Client: The target is a copper binding protein of the plastocyanin/azurin family, from Campylobacterota.

Its sequence is: MKKRVSLLLATAAIAASVYAKDYVVVQKNKSFNPNHLKVKVGDRIIFKNDDGFAHNAFSDSEADEFDIGMQKPGQDVAVTMKKPGKVEVECAIHPNMHLTIEVEK

The starting nanobody, numbered sequentially along the chain, is: QLQLVESGGGLVQAGGSLRLSCTASGSTNIMGWFRQGPGKEREFVASINIRFDKIYYVDSVKGRFTISRDNAKNTLYLQMNSLKSEDTAVYYCAARQRIGGIATWHWGKGTRVTVSS

Consultant: All the structures and effects here are computed predictions, with no experimental measurement behind them.

Client: What does W105→Y do in the nanobody?

Consultant: Predicted affinity stays about the same, so the starting design remains our template. Either ring rests against the target's P95, which suggests that the smaller aromatic covers this proline adequately.

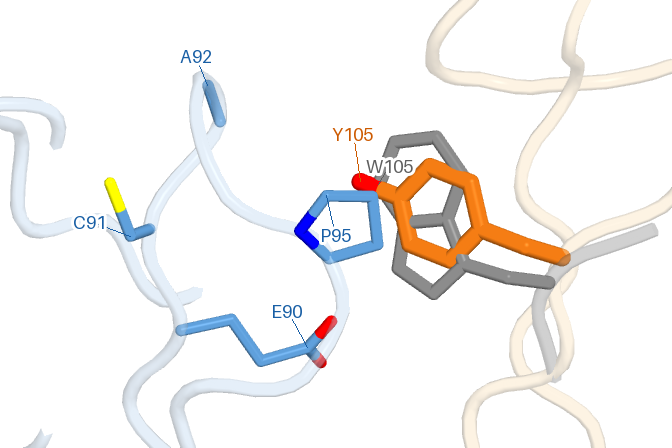
W105→Y, with the old side chain gray, the new one orange, and target residues E90, C91, A92 and P95 blue. The close-ups each come from a single predicted structure, whose polar contacts are dashed; the text counts only contacts that most of the models share.

Client: How about R98→K/G101→D?

Consultant: This mutant is predicted to bind better and becomes the template. Like arginine, K98 lies against the target's D60 and forms a salt bridge with it, but it adds a hydrogen bond to that residue's backbone. Position 101 has no lasting target contact before or after. The added bond may help, though this pair alone cannot separate the two mutations.

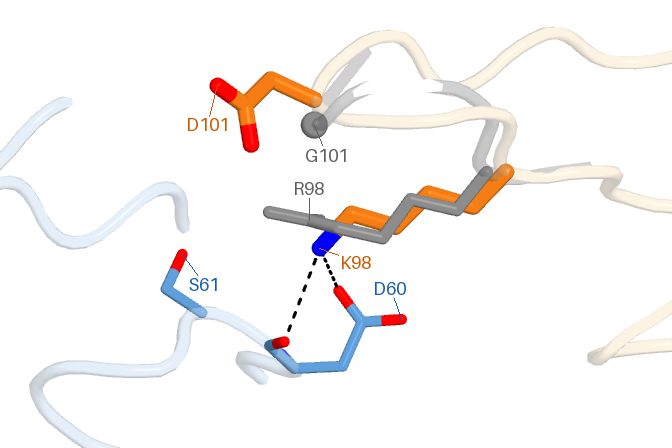
R98→K/G101→D, shown with target residues D60 and S61.

Client: And K98→N on that template?

Consultant: Predicted affinity falls, so K98 stays. The short, neutral asparagine only grazes the target's D60, giving up both the salt bridge and the backbone hydrogen bond. This acidic loop seems to favor a long, positively charged partner.

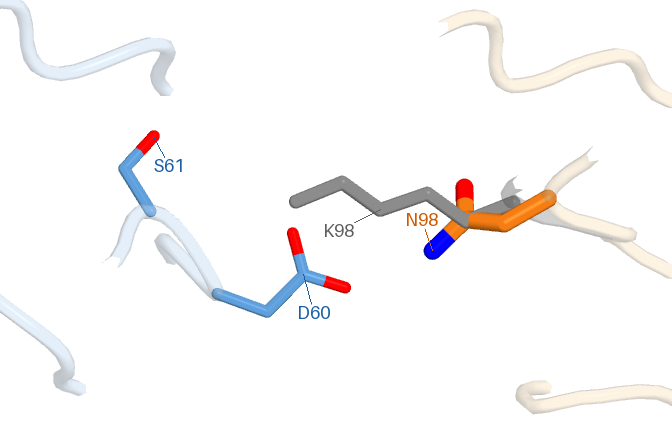
K98→N beside the target's D60 and S61.

Client: What happens with N29→T?

Consultant: It ranks better, and T29 joins the template. The binder's N29 hydrogen bonds to the target's D60, whereas threonine hardly reaches it. The contacts don't explain the gain, but they do show that losing a hydrogen bond need not hurt a design.

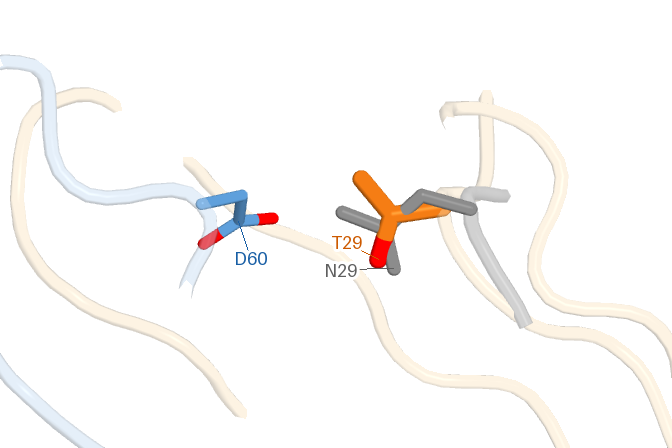
N29→T, shown with the target's D60.

Client: How does N49→M fare?

Consultant: It is expected to enhance affinity, and it is carried forward. Asparagine hydrogen bonds to the target's D67, while methionine settles against the target's F58 and A92. Covering that nonpolar patch with a flexible, hydrophobic side chain probably outweighs the lost bond. Nearby, the binder's Y56 comes to lie against D67, although a few other contacts lapse, including that of the binder's I30 with A92.

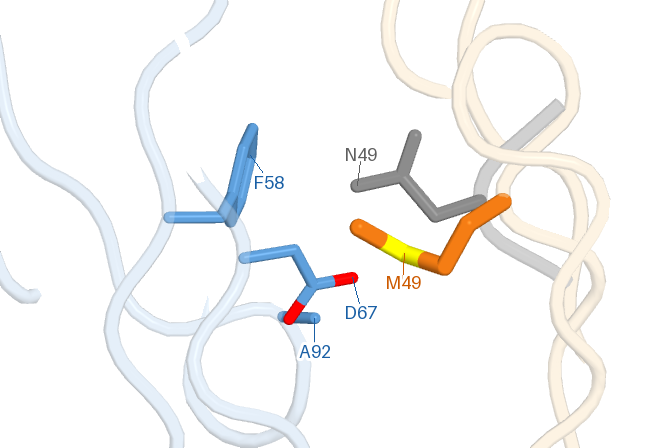
N49→M among target residues F58, D67 and A92.

Client: What about F52→Y/Y56→Q?

Consultant: That pair is predicted to bind worse, and the template is unchanged. The binder's F52 lies against the target's F66 and D67, but tyrosine merely brushes the neighboring E65. At binder position 56, tyrosine hydrogen bonds to the target's D67 and spreads over D67, G69 and M70, while glutamine keeps only M70. Both positions lose contacts, so either could contribute.

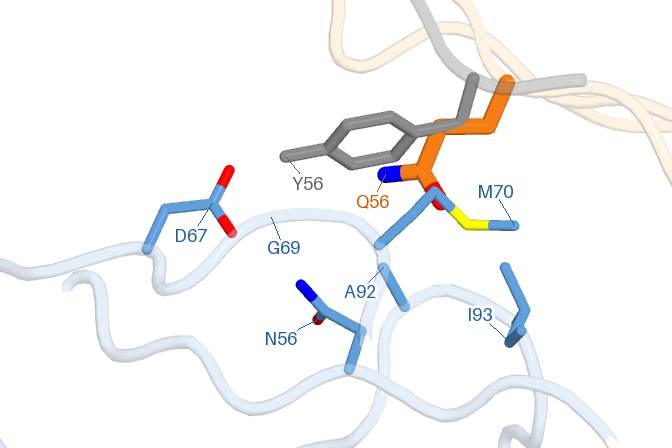
Y56→Q with target residues including D67, G69 and M70.

Client: And Y56→W/W105→Y?

Consultant: Predicted affinity falls sharply, so neither is kept. W56 touches the target's N56, G69, M70 and I93 but lacks the hydrogen bond to D67, and Y105 still meets the target's P95. Since W105→Y alone is about neutral in the starting design, position 56 is the likelier cause. A broader ring apparently cannot replace tyrosine's fit against D67.

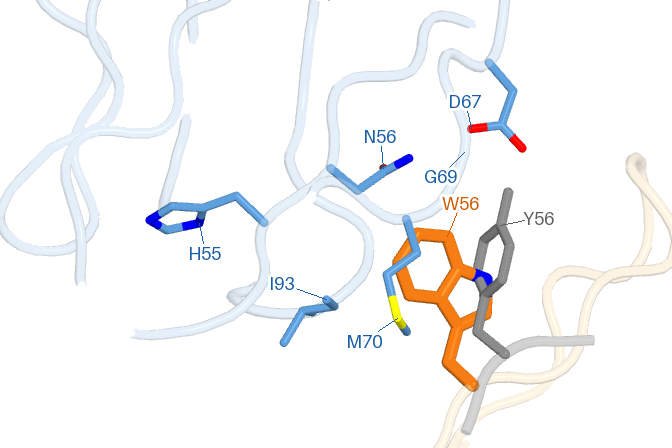
Y56→W with target residues including N56, D67, G69, M70 and I93.

Client: What does K98→R do at this stage?

Consultant: It ranks about the same, and the template keeps lysine. Arginine retains the salt bridge to the target's D60 without the backbone hydrogen bond. The charge therefore seems to matter more than that bond, and the earlier gain from R98→K/G101→D cannot simply be assigned to lysine. The binder's D101 may contribute in a way the contacts don't reveal.

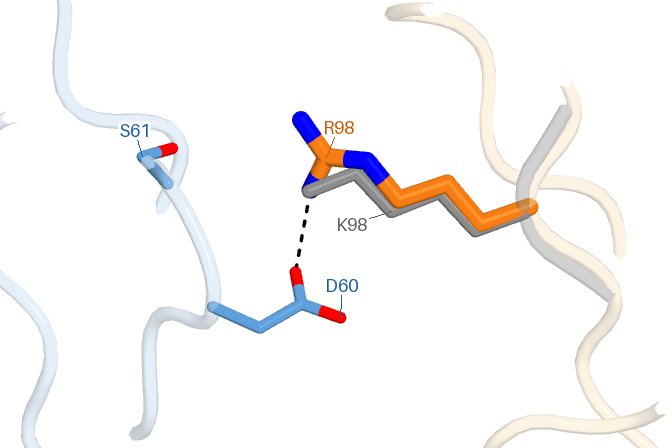
K98→R next to target residues D60 and S61.

Client: How about M49→W?

Consultant: This is expected to reduce affinity, so methionine stays. Tryptophan still meets the target's F58 but loses A92, and the binder's F52 comes away from the target's F66 and D67. The bulky, rigid ring may disturb its neighbors where methionine can bend to fit.

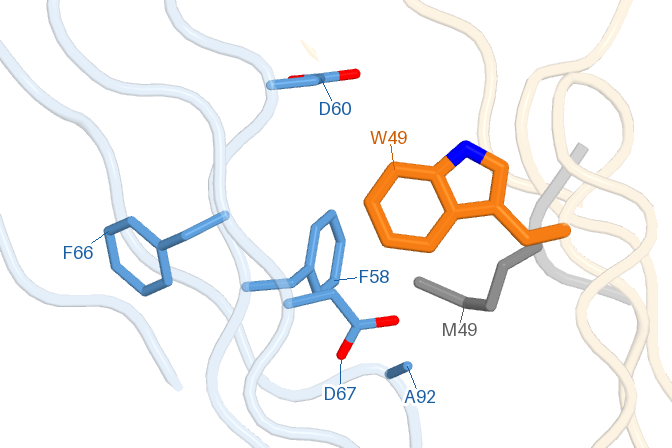
M49→W with target residues F58, D60, F66, D67 and A92.

Client: What comes of R51→K/W105→Y?

Consultant: Predicted affinity is essentially level, and the template stands. Lysine preserves arginine's salt bridge to the target's E65, and tyrosine takes over tryptophan's contact with the target's P95. Each mutation conserves the chemistry of its position, which plausibly explains the tolerance.

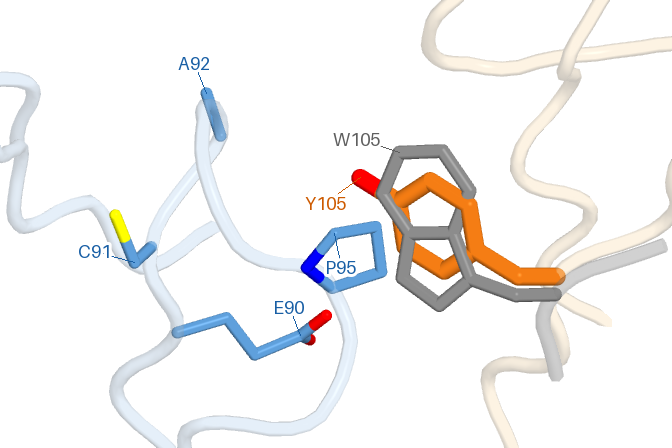
W105→Y, shown with the target's E90, C91, A92 and P95.

Client: And F52→Y by itself?

Consultant: The mutant ranks worse and is set aside. Tyrosine gains a hydrogen bond to the target's E65 but gives up phenylalanine's contacts with F66 and D67. The binder's Y56 also sits less snugly against D67. The added hydroxyl may draw the ring toward a polar partner at the expense of a better fit.

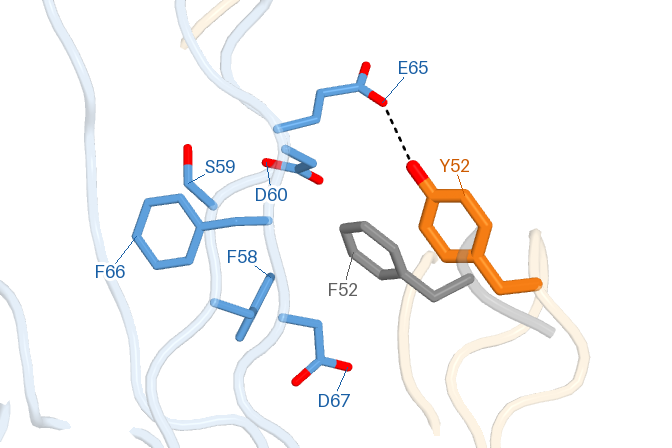
F52→Y with target residues including E65, F66 and D67.

Client: What about T29→N/M49→V?

Consultant: It is predicted to bind worse, so T29 and M49 remain. N29 recovers its hydrogen bond to the target's D60, while the shorter V49 reaches the target's F58 but not A92. The binder's R96 also loses its contact with F58. The result agrees with the earlier preference for threonine at 29, so valine's own share is uncertain.

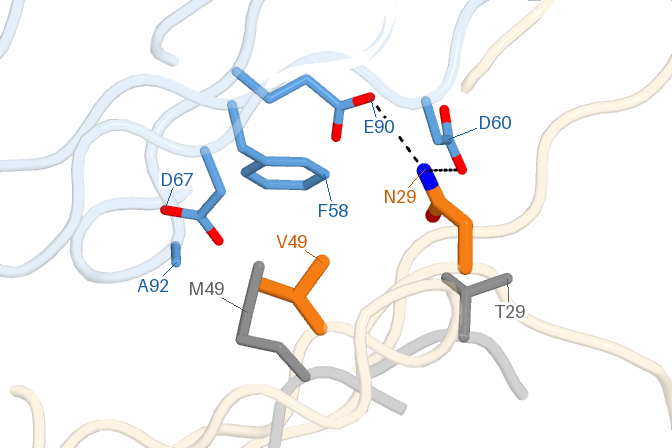
T29→N/M49→V with target residues including F58, D60 and A92.

Client: How does R96→L do?

Consultant: It ranks far worse, and arginine stays. The binder's R96 lies along the target's F58 and E90 and forms salt bridges with both D60 and E90. Leucine keeps only an uncharged contact with E90, and the binder's F52 loses its hold on the target's F66 and D67. Arginine probably suits this spot because it can cover an aromatic ring while pairing with the acids around it.

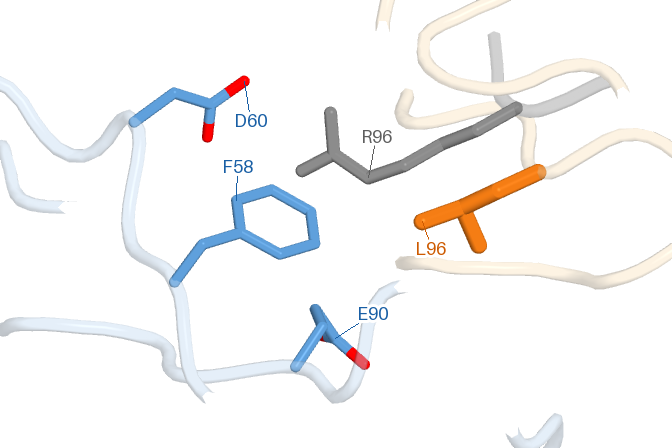
R96→L among the target's F58, D60 and E90.

Client: And Y56→F/R96→T?

Consultant: Together they are expected to reduce affinity greatly, and neither is adopted. T96 makes no lasting target contact, so both salt bridges disappear. F56 meets the target's N56, G69, M70 and A92, but has no hydroxyl to bond with D67. Losing arginine could account for much of the drop, so the value of that hydroxyl cannot be read from this pair.

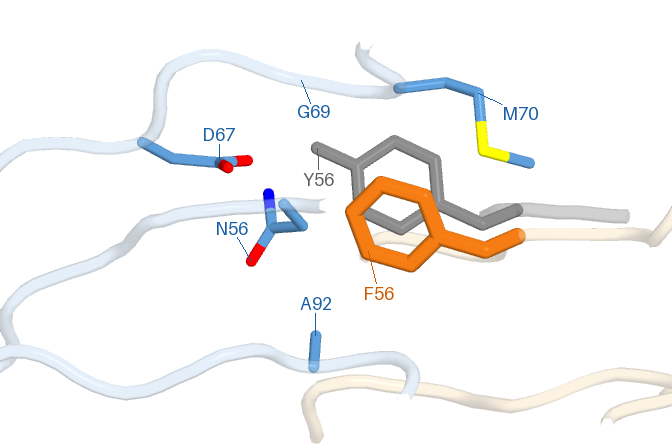
Y56→F with target residues N56, D67, G69, M70 and A92.

Client: What does Y56→D give?

Consultant: Predicted affinity falls, leaving the template as it is. Aspartate still touches the target's M70, but loses tyrosine's other contacts and puts a negative charge close to the target's D67. Repulsion and the missing ring may both count. The binder's K54 gains a salt bridge to D67, evidently without making up the difference.

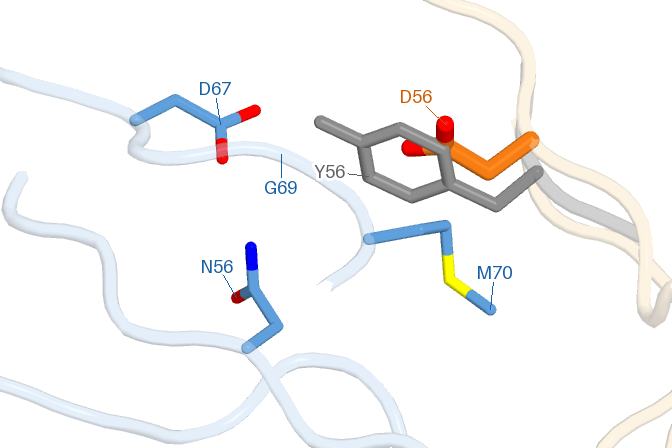
Y56→D beside the target's N56, D67, G69 and M70.

Client: And Y56→V?

Consultant: This mutant is predicted to bind much worse, so tyrosine is retained. Valine reaches only the target's M70, abandoning D67 and G69. Hydrophobic character alone seems insufficient without tyrosine's reach and hydrogen bond. The contacts don't explain why valine costs more than aspartate.

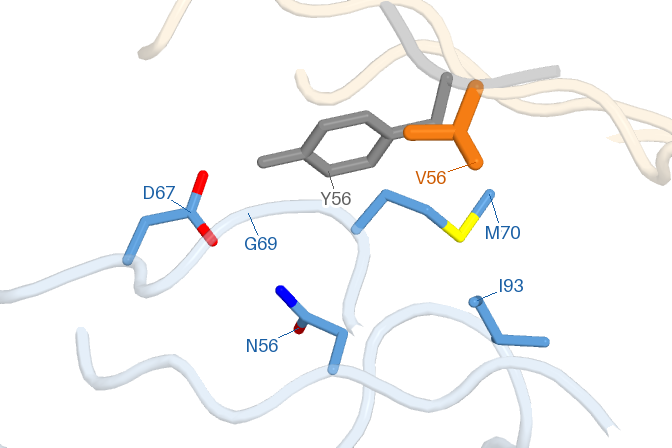
Y56→V with target residues including D67, G69 and M70.

Client: What happens with R96→V?

Consultant: Predicted affinity falls steeply, and the template keeps R96. Valine has no persistent contact with the target, leaving its F58, D60 and E90 without the arginine. As in the mutants with leucine or threonine here, the binder's F52 also parts from the target's F66 and D67. That suggests R96 helps seat the surrounding interface as well.

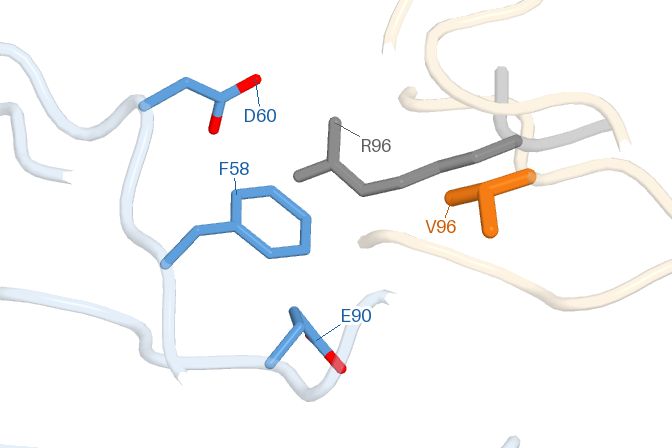
R96→V, shown with target residues F58, D60 and E90.

Client: How about M49→I/K54→N?

Consultant: The pair ranks worse and is not carried forward. Isoleucine meets the target's F58 and A92 as methionine does, and N54 hydrogen bonds to the target's D67, where K54 bonds to that residue's backbone. Elsewhere, the salt bridge from the binder's E41 to the target's K30 is lost, and the binder's K98 sits less closely against the target's D60. With such similar contacts at the mutated positions, the cause is unclear.

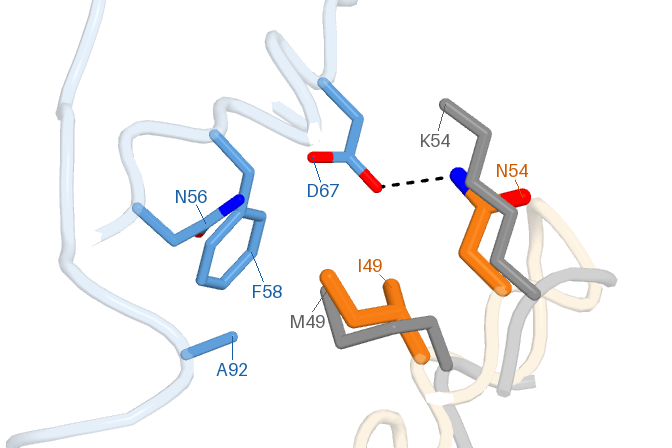
M49→I/K54→N with the target's N56, F58, D67 and A92.

Client: What does F52→R do?

Consultant: It is expected to reduce affinity, so phenylalanine stays. Arginine forms a salt bridge with the target's E65 but gives up the contacts with F66 and D67, and the binder's K54 and Y56 each lose a contact with D67 too. As with tyrosine here, a polar link to E65 seems a poor trade for a well-seated phenyl ring.

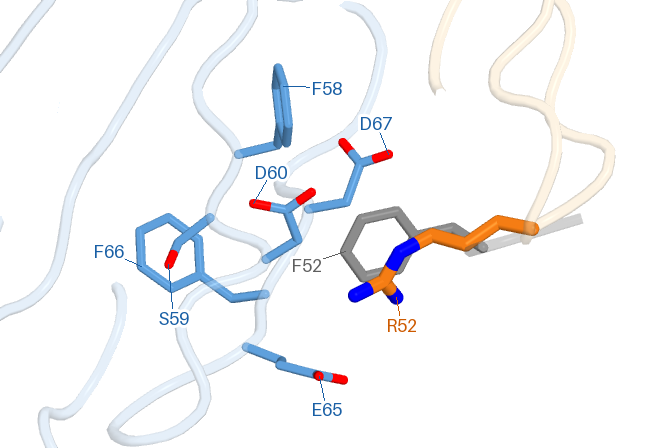
F52→R with target residues including E65, F66 and D67.

Client: Which design ranks best overall?

Consultant: The template carrying N29→T/N49→M/R98→K/G101→D. It ranks far better than the start, and its interface is modelled with confidence.

Its sequence is: QLQLVESGGGLVQAGGSLRLSCTASGSTTIMGWFRQGPGKEREFVASIMIRFDKIYYVDSVKGRFTISRDNAKNTLYLQMNSLKSEDTAVYYCAARQKIGDIATWHWGKGTRVTVSS

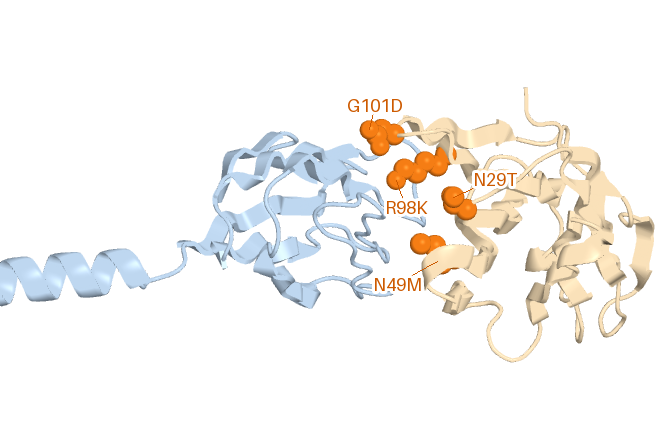
The whole final complex, with the target pale blue, the binder pale orange, and side chains that differ from the start as orange spheres.

Client: So what does this target want from a binder?

Consultant: The predictions favor positive charges facing its acidic residues, with well-fitted nonpolar side chains between them. The binder's R96 and Y56 appear most important. Arginine covers the target's F58 while bridging D60 and E90, and tyrosine lies over the target's G69 and M70 while bonding to D67.

Around those, the favored binder has a flexible methionine at 49 against the target's F58 and A92, and a phenylalanine at 52 against the target's F66 and D67. Lysine or arginine serves at 98, facing the target's D60, and at 51, facing its E65. Tryptophan or tyrosine at 105 covers the target's P95, in a patch with I93 that the binder's unvaried F34, F44 and W107 also meet. Threonine is preferred to asparagine at 29, for no evident structural reason.

The predictions argue against removing the charge at binder positions 96 or 98, replacing tyrosine at 56, putting tryptophan at 49, or trading the close fit of 49 or 52 for a polar bond.